Editing a minibinder against a HigA antidote protein

The target is a HigA family addiction module antidote protein from an unclassified Methylobacterium.

Target sequence: MSGDPLLSGLAPMHPGEWLREMILPAIGLAKAEIARRLGVSRQTLYDLIAERQPVTPAMALRLGKLFGNEAEFWLDLQQAYDLRLLEAQMAEELAGIVTLKAA

Starting binder: SSVLEFLNALMEIQLILQELGPYAKNREEFRALVERFIDEALDEFSRGVSPEEREEMREMAEKLKERLMERWRPP

Modelled complex:
């Protein structure tokens, strides 16, 4: 059951979704082992995979080290996700803010 | 590993396509972008790998393409 699209363009992917759908199936390690290697609790990993908590800068560093990529890529995914969600949630508030006129 | 390196490249491509997606005017244009970036990465990373690794990379590429096309909405 696909979610309702809120905005045009490409809906951002939560970093937990990337982990759950792309990385975990490819590496074949149990979630408990991945949590151990990351140095975090199993619950912390489960919450991230379920998209119940964000990737923090500390977690981005752990993920980048473990998977061999830049921590910034994980933070960029999280930022894009957060902005898309907040733009939808804050639509009326943002509509009330008038852009300053360049002079 | 080769497979992990390819996954990391696909993650970068996902981020690039999030930036470029609003510039596509329709689904066909967006598909062309997706296929261009992902197939170029597949060609690059699958050189010299085993047939089994190449097929695994191809399956990852197709999975990501499918997910991106499902998530794109027209302007």
């Amino acid at each position: 059951m696909s979610g309702d699209p809120l905005l045009s363009g490409l809906a951002p992917m939560h970093p937990g979704e990337w982990l759950r759908e792309m990385i975990l199936p490819a590496i074949g390690l149990a979630k408990a082992e991945i949590a151990r290697r990351l140095g975090v609790s199993r619950q912390t990993l489960y919450d991230l995979i379920a998209e119940r908590q964000p990737v923090t800068p500390a977690m981005a560093l752990r993920l980048g080290k473990l998977f061999g990529n830049e921590a910034e890529f994980w933070l960029d995914l999280q930022q894009a996700y957060d902005l898309r969600l907040l733009e939808a949630q804050m639509a009326e508030e943002l509509a009330g803010i008038v852009t300053l006129k360049a002079a | 590993s080769s497979v992990l390196e390819f996954l990391n490249a696909l993650m970068e491509i996902q981020l690039i396509l999030q930036e470029l997606g609003p510039y596509a005017k329709n689904r066909e244009e967006f598909r062309a972008l997706v296929e261009r970036f992902i197939d170029e990465a597949l060609d690059e990373f699958s050189r010299g790998v085993s047939p089994e690794e190449r097929e695994e990379m191809r399956e990852m590429a197709e999975k990501l393409k499918e997910r991106l096309m499902e998530r794109w909405r027209p302007p």

Nothing was tested in the lab, so every structure and binding outcome here is a prediction.

What does Asn8Ser/Arg71Tyr do to the starting binder? It is predicted to weaken binding. In the binder's first helix, Ser8 keeps a hydrogen bond to target Asn69 but loses those to the backbone of target Phe67 and Gly68. In the third helix, Tyr71 gives up arginine's salt bridge to target Glu17 and its contacts with target Pro12 and Met13. Either loss could matter, and the starting binder remains the parent sequence.

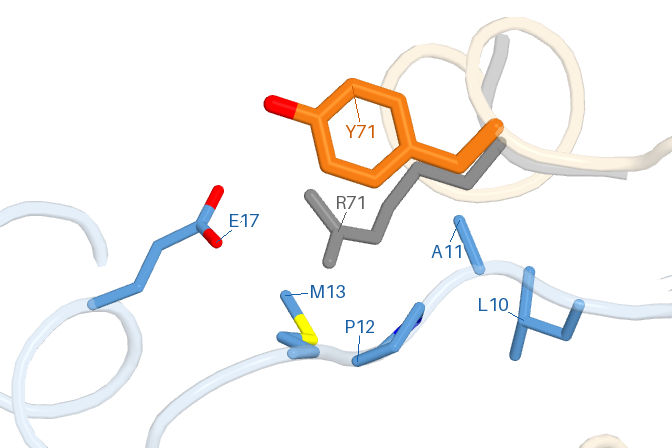
Arg71Tyr near target Ala11, Met13 and Glu17, with the old side chain gray, the new one orange and target residues blue. Dashes in these pictures mark polar contacts in a single prediction; the description keeps to bonds found in a majority of the models.

How does Leu7Lys/Arg71Thr compare? It scores far below the parent sequence. Lys7 trades packing on target Met22 for Ile23, bringing a charge to a nonpolar patch. Thr71 retains a backbone hydrogen bond to target Ala11 but cannot pair with target Glu17, so both edits plausibly contribute.

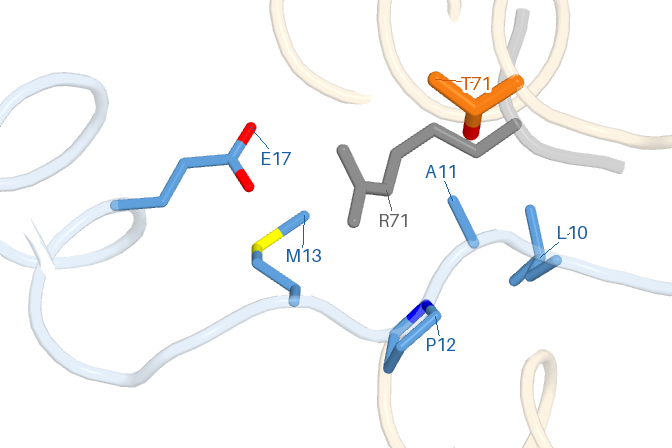
Arg71Thr beside target Ala11, Pro12, Met13 and Glu17.

What follows from Asn8Gly/Arg67Lys? Predicted binding is essentially unchanged, and neither edit is kept. Gly8 has no lasting target contact, while Lys67, in the third helix, preserves the salt bridge to target Glu17 and adds packing on target Met13. Binder Lys63 also pairs with target Glu21. Either Asn8's hydrogen bonds are dispensable or these gains offset them.

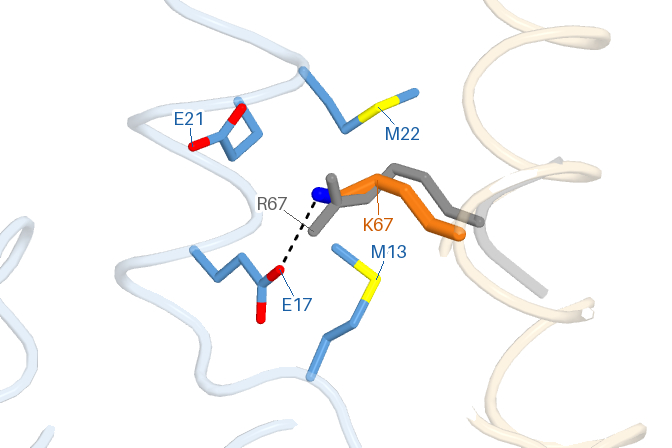
Arg67Lys with target Met13, Glu17 and Glu21.

What about Arg73Lys/Pro75Gln, in the binder's tail? The score holds level, and the parent sequence stays. Position 73 bonds to target Gly9 backbone to backbone, which lysine manages as well as arginine. Position 75 only grazes target Ser8 in either form.

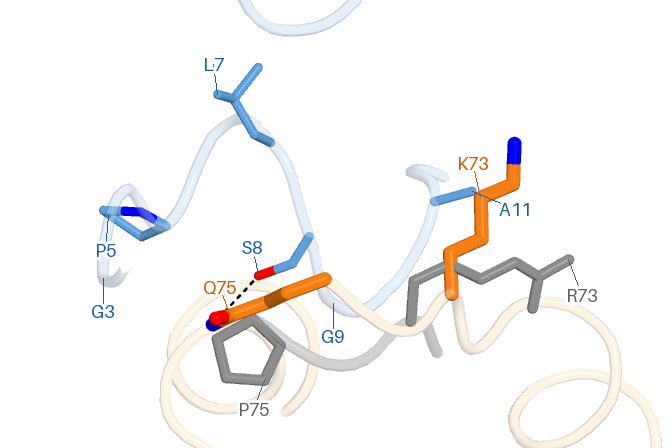
Arg73Lys/Pro75Gln alongside target Leu7, Ser8 and Gly9.

What is the effect of Arg67Lys/Trp72Phe? The modelled interaction gets stronger, making this the new parent sequence. Lys67 keeps the salt bridge to target Glu17 and now packs against it too, and binder Lys63 again pairs with target Glu21. Phe72 rests on target Gly9 as tryptophan did. The lysines may suit this acidic patch, though the smaller ring could also contribute.

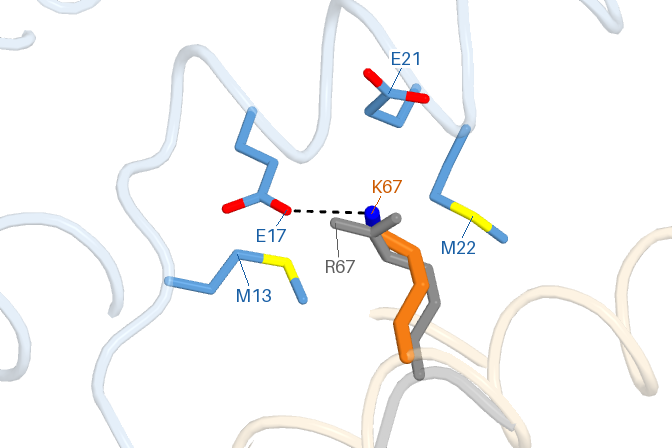
Arg67Lys facing target Glu17 and Glu21.

Where does Leu7Tyr/Glu56Gly land? It scores far below the parent sequence. Tyr7 leaves target Met22 for Trp18, Ile23 and Trp74, hydrogen bonding to Trp18, while binder Leu4 and Met60 lose their packing on target Phe67 and Ala26. The bulky ring may unseat its neighbours. Glu56 only brushed the target, but glycine there could loosen the third helix.

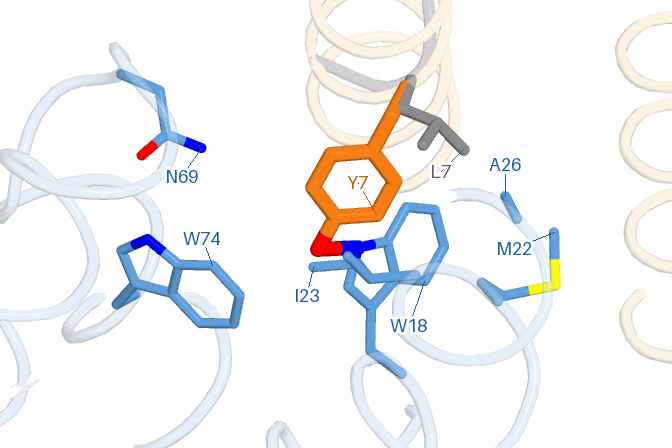
Leu7Tyr among target Trp18, Met22, Ile23 and Trp74.

How does Met11Leu/Phe72Tyr fare? It is predicted to bind more tightly and becomes the parent sequence. Leu11, in the first helix, stays against target Trp18, Phe73 and Leu77 but loses Trp74, while Tyr72 still lies on target Gly9. The contacts do not explain the gain, although leucine is less flexible than methionine and may cost less to fix in place.

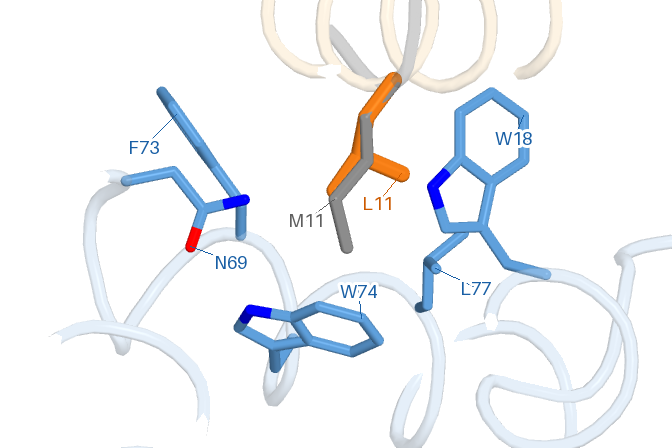
Met11Leu among target Trp18, Phe73, Trp74 and Leu77.

What happens with Leu4Thr/Leu11Met? The modelled interaction gets weaker, so the step is discarded. Met11 regains target Trp74, but the smaller, more polar Thr4 makes only glancing contact with target Phe67, where leucine packed. Both this step and the previous one are consistent with leucine being preferable to methionine at 11, though neither isolates it.

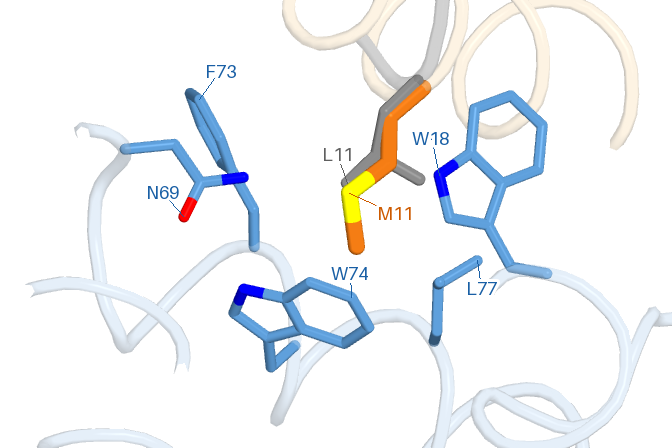
Leu11Met with target Trp18, Phe73, Trp74 and Leu77.

And Asn8Leu/Leu64Pro? This pair is predicted to weaken binding sharply. Leu8 packs on target Phe67 but forms none of asparagine's hydrogen bonds. Pro64 keeps target Trp18 and adds Met22, yet proline lacks the backbone NH a helix needs and probably distorts the third helix.

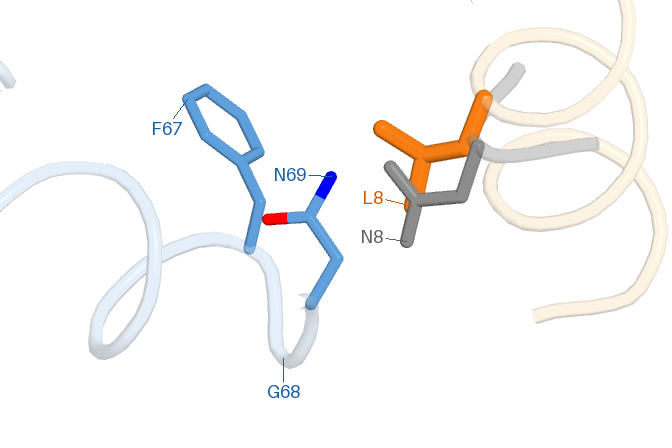
Asn8Leu next to target Phe67, Gly68 and Asn69.

What does Asn8Lys/Tyr72Phe bring? Its score falls far below that of the parent sequence. Lys8 still bonds to the backbone of target Phe67 and Gly68, losing only the hydrogen bond to target Asn69, and Phe72 stays on target Gly9. Such modest changes hardly explain the drop. Since Phe72 appeared in an earlier parent sequence, a poor fit of the long, charged lysine is the likelier cause.

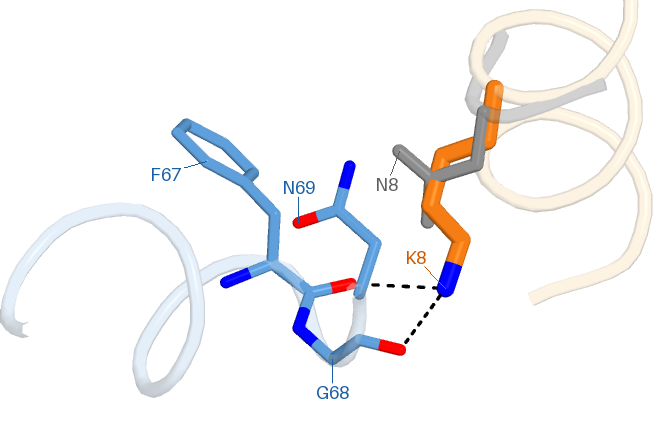
Asn8Lys beside target Phe67, Gly68 and Asn69.

How does the binder respond to Leu10Phe/Arg73Ser? The modelled interaction gets much weaker. Ser73 keeps its backbone bond to target Gly9 but loses packing on target Leu7. Phe10 meets target Trp18 as leucine did, while binder Leu7 and Leu11 lose target Met22 and Leu77, respectively, suggesting that the ring shifts the first helix.

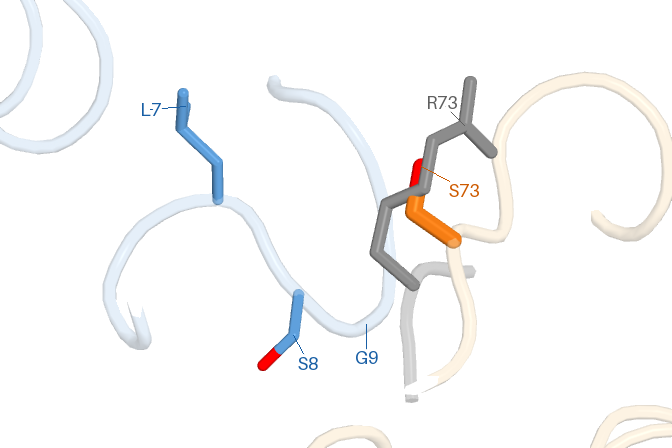
Arg73Ser near target Leu7, Ser8 and Gly9.

What comes of Asn8Leu/Glu12Ile? It is predicted to bind far more weakly. Leu8 replaces asparagine's hydrogen bonds with packing on target Asn69 and Trp74, and Ile12 touches target Phe73 as glutamate did. Binder Leu10 and Leu15 lose packing as well. Given that glycine was tolerated at 8, a larger side chain against this polar target loop may matter more than the missing bonds.

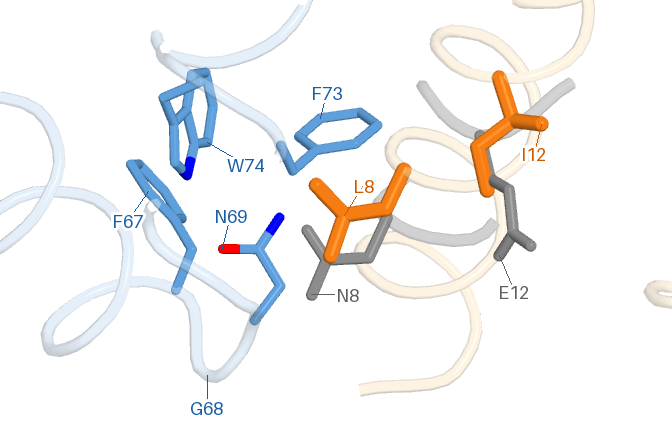
Asn8Leu/Glu12Ile with target Asn69, Phe73 and Trp74.

Where does Asn26Thr/Arg73Lys leave things? It scores about the same as the parent sequence, which is retained. Position 26 sits in a binder loop with no persistent target contact. Lys73 keeps the backbone bond to target Gly9 but loses packing on target Leu7 and Ser8, so that packing seems to count for little, and probably does not account for the Leu10Phe/Arg73Ser result.

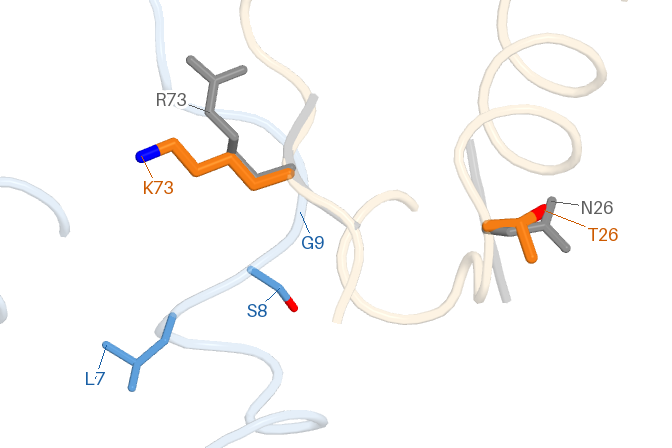
Asn26Thr/Arg73Lys, shown with target Leu7, Ser8 and Gly9.

What does Leu15Tyr/Lys67His do? Predicted binding weakens greatly. Tyr15, in the first helix, keeps target Phe73 and Leu77 but swaps Asp76 for Ala80. His67, likely uncharged, offers target Glu17 a hydrogen bond in place of a salt bridge, and binder Lys63 loses its salt bridge to target Glu21. Reduced charge pairing, the larger ring at 15, or both could be responsible.

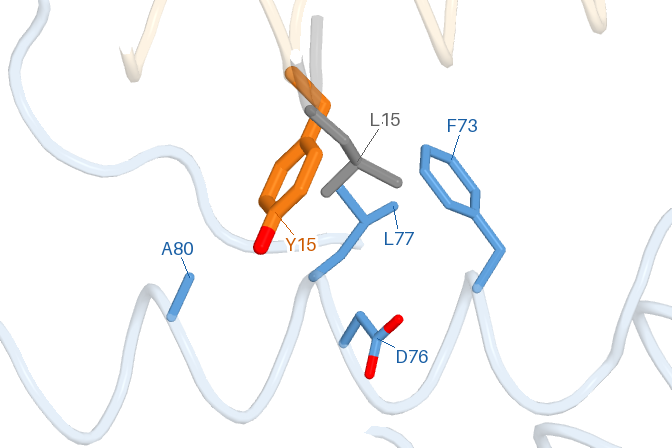
Leu15Tyr against target Phe73, Asp76, Leu77 and Ala80.

How about Leu10Pro/Leu11Ala? The pair scores far below the parent sequence. Ala11 still touches target Trp18 and Phe73 but no longer reaches Leu77, probably leaving the hydrophobic pocket underfilled. Pro10 stays on target Trp18, though it likely disrupts the first helix.

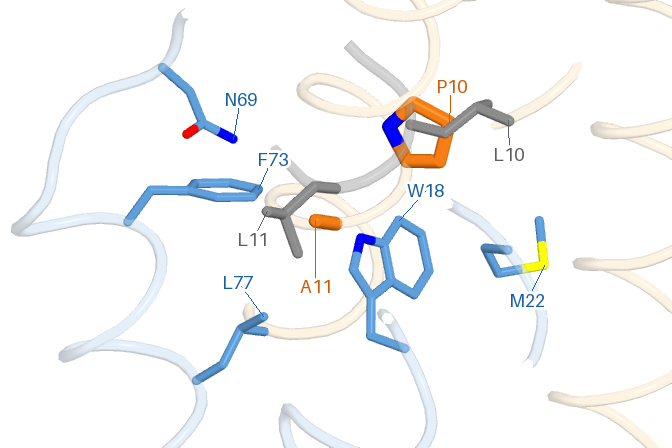
Leu10Pro/Leu11Ala near target Trp18, Phe73 and Leu77.

What is the result of Leu17Glu/Lys63Arg? The modelled interaction becomes much weaker. Arg63 keeps its packing on target Met22 and its hydrogen bond to the backbone of target Glu21, but loses the salt bridge and packing with Glu21 despite carrying the same charge. Position 17 only skims target Leu10 either way, so any harm from glutamate may act through the binder's own fold.

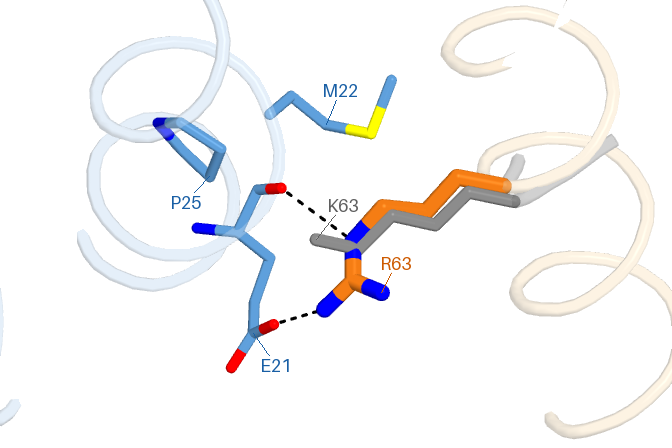
Lys63Arg beside target Glu21, Met22 and Pro25.

What does Leu11Phe/Glu56Lys change? It is predicted to strengthen binding, and both edits are kept. Phe11 packs on target Trp18, Phe73, Trp74 and Leu77, and binder Gln14 regains target Trp18. Methionine reached the same residues, so any advantage probably lies in how a rigid ring fits this aromatic pocket. Lys56 only brushes target Pro25 and Ala26, but its charge may help near an acidic surface.

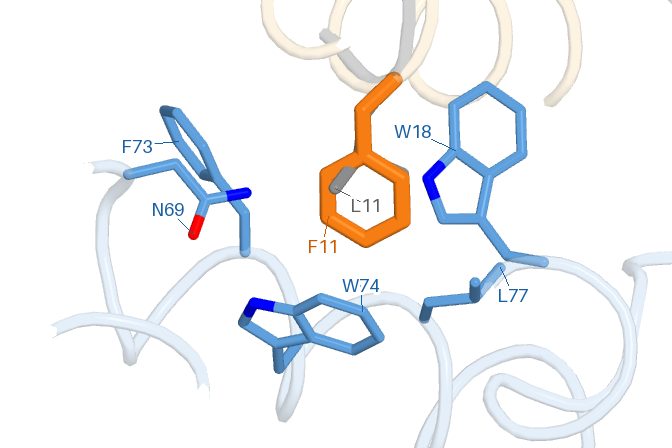
Leu11Phe among target Trp18, Phe73, Trp74 and Leu77.

This is the best design overall. It carries Met11Phe/Glu56Lys/Arg67Lys/Trp72Tyr relative to the starting binder and scores far above it, with a confidently predicted interface.

Final binder: SSVLEFLNALFEIQLILQELGPYAKNREEFRALVERFIDEALDEFSRGVSPEEREKMREMAEKLKEKLMERYRPP

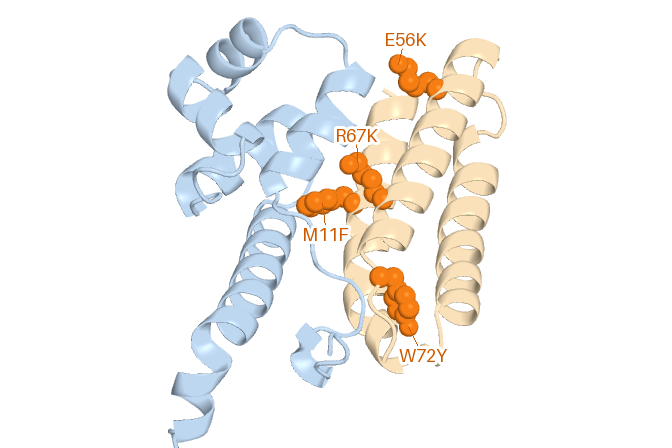
The final complex, with the target pale blue, the binder pale orange and side chains that differ from the start as orange spheres.

Because edits came in pairs, preferences at single positions remain inferences. The predictions favor a large hydrophobic side chain at binder position 11, with phenylalanine in the best design, filling the pocket of target Trp18, Phe73, Trp74 and Leu77. Around it, they favor leucines at binder positions 4, 7, 10 and 15, and asparagine at 8 against the target's polar loop. On the third helix, they favor Lys63, Lys67 and Arg71 pairing with target Glu21 and Glu17. The tail suits an aromatic residue at 72 and a backbone bond from 73 to target Gly9, while positions 26 and 75 appear permissive. The predictions argue against helical prolines, rings at 7, 10 or 15, a charge at 7, leucine or lysine at 8, alanine at 11, and any edit that gives up the salt bridges.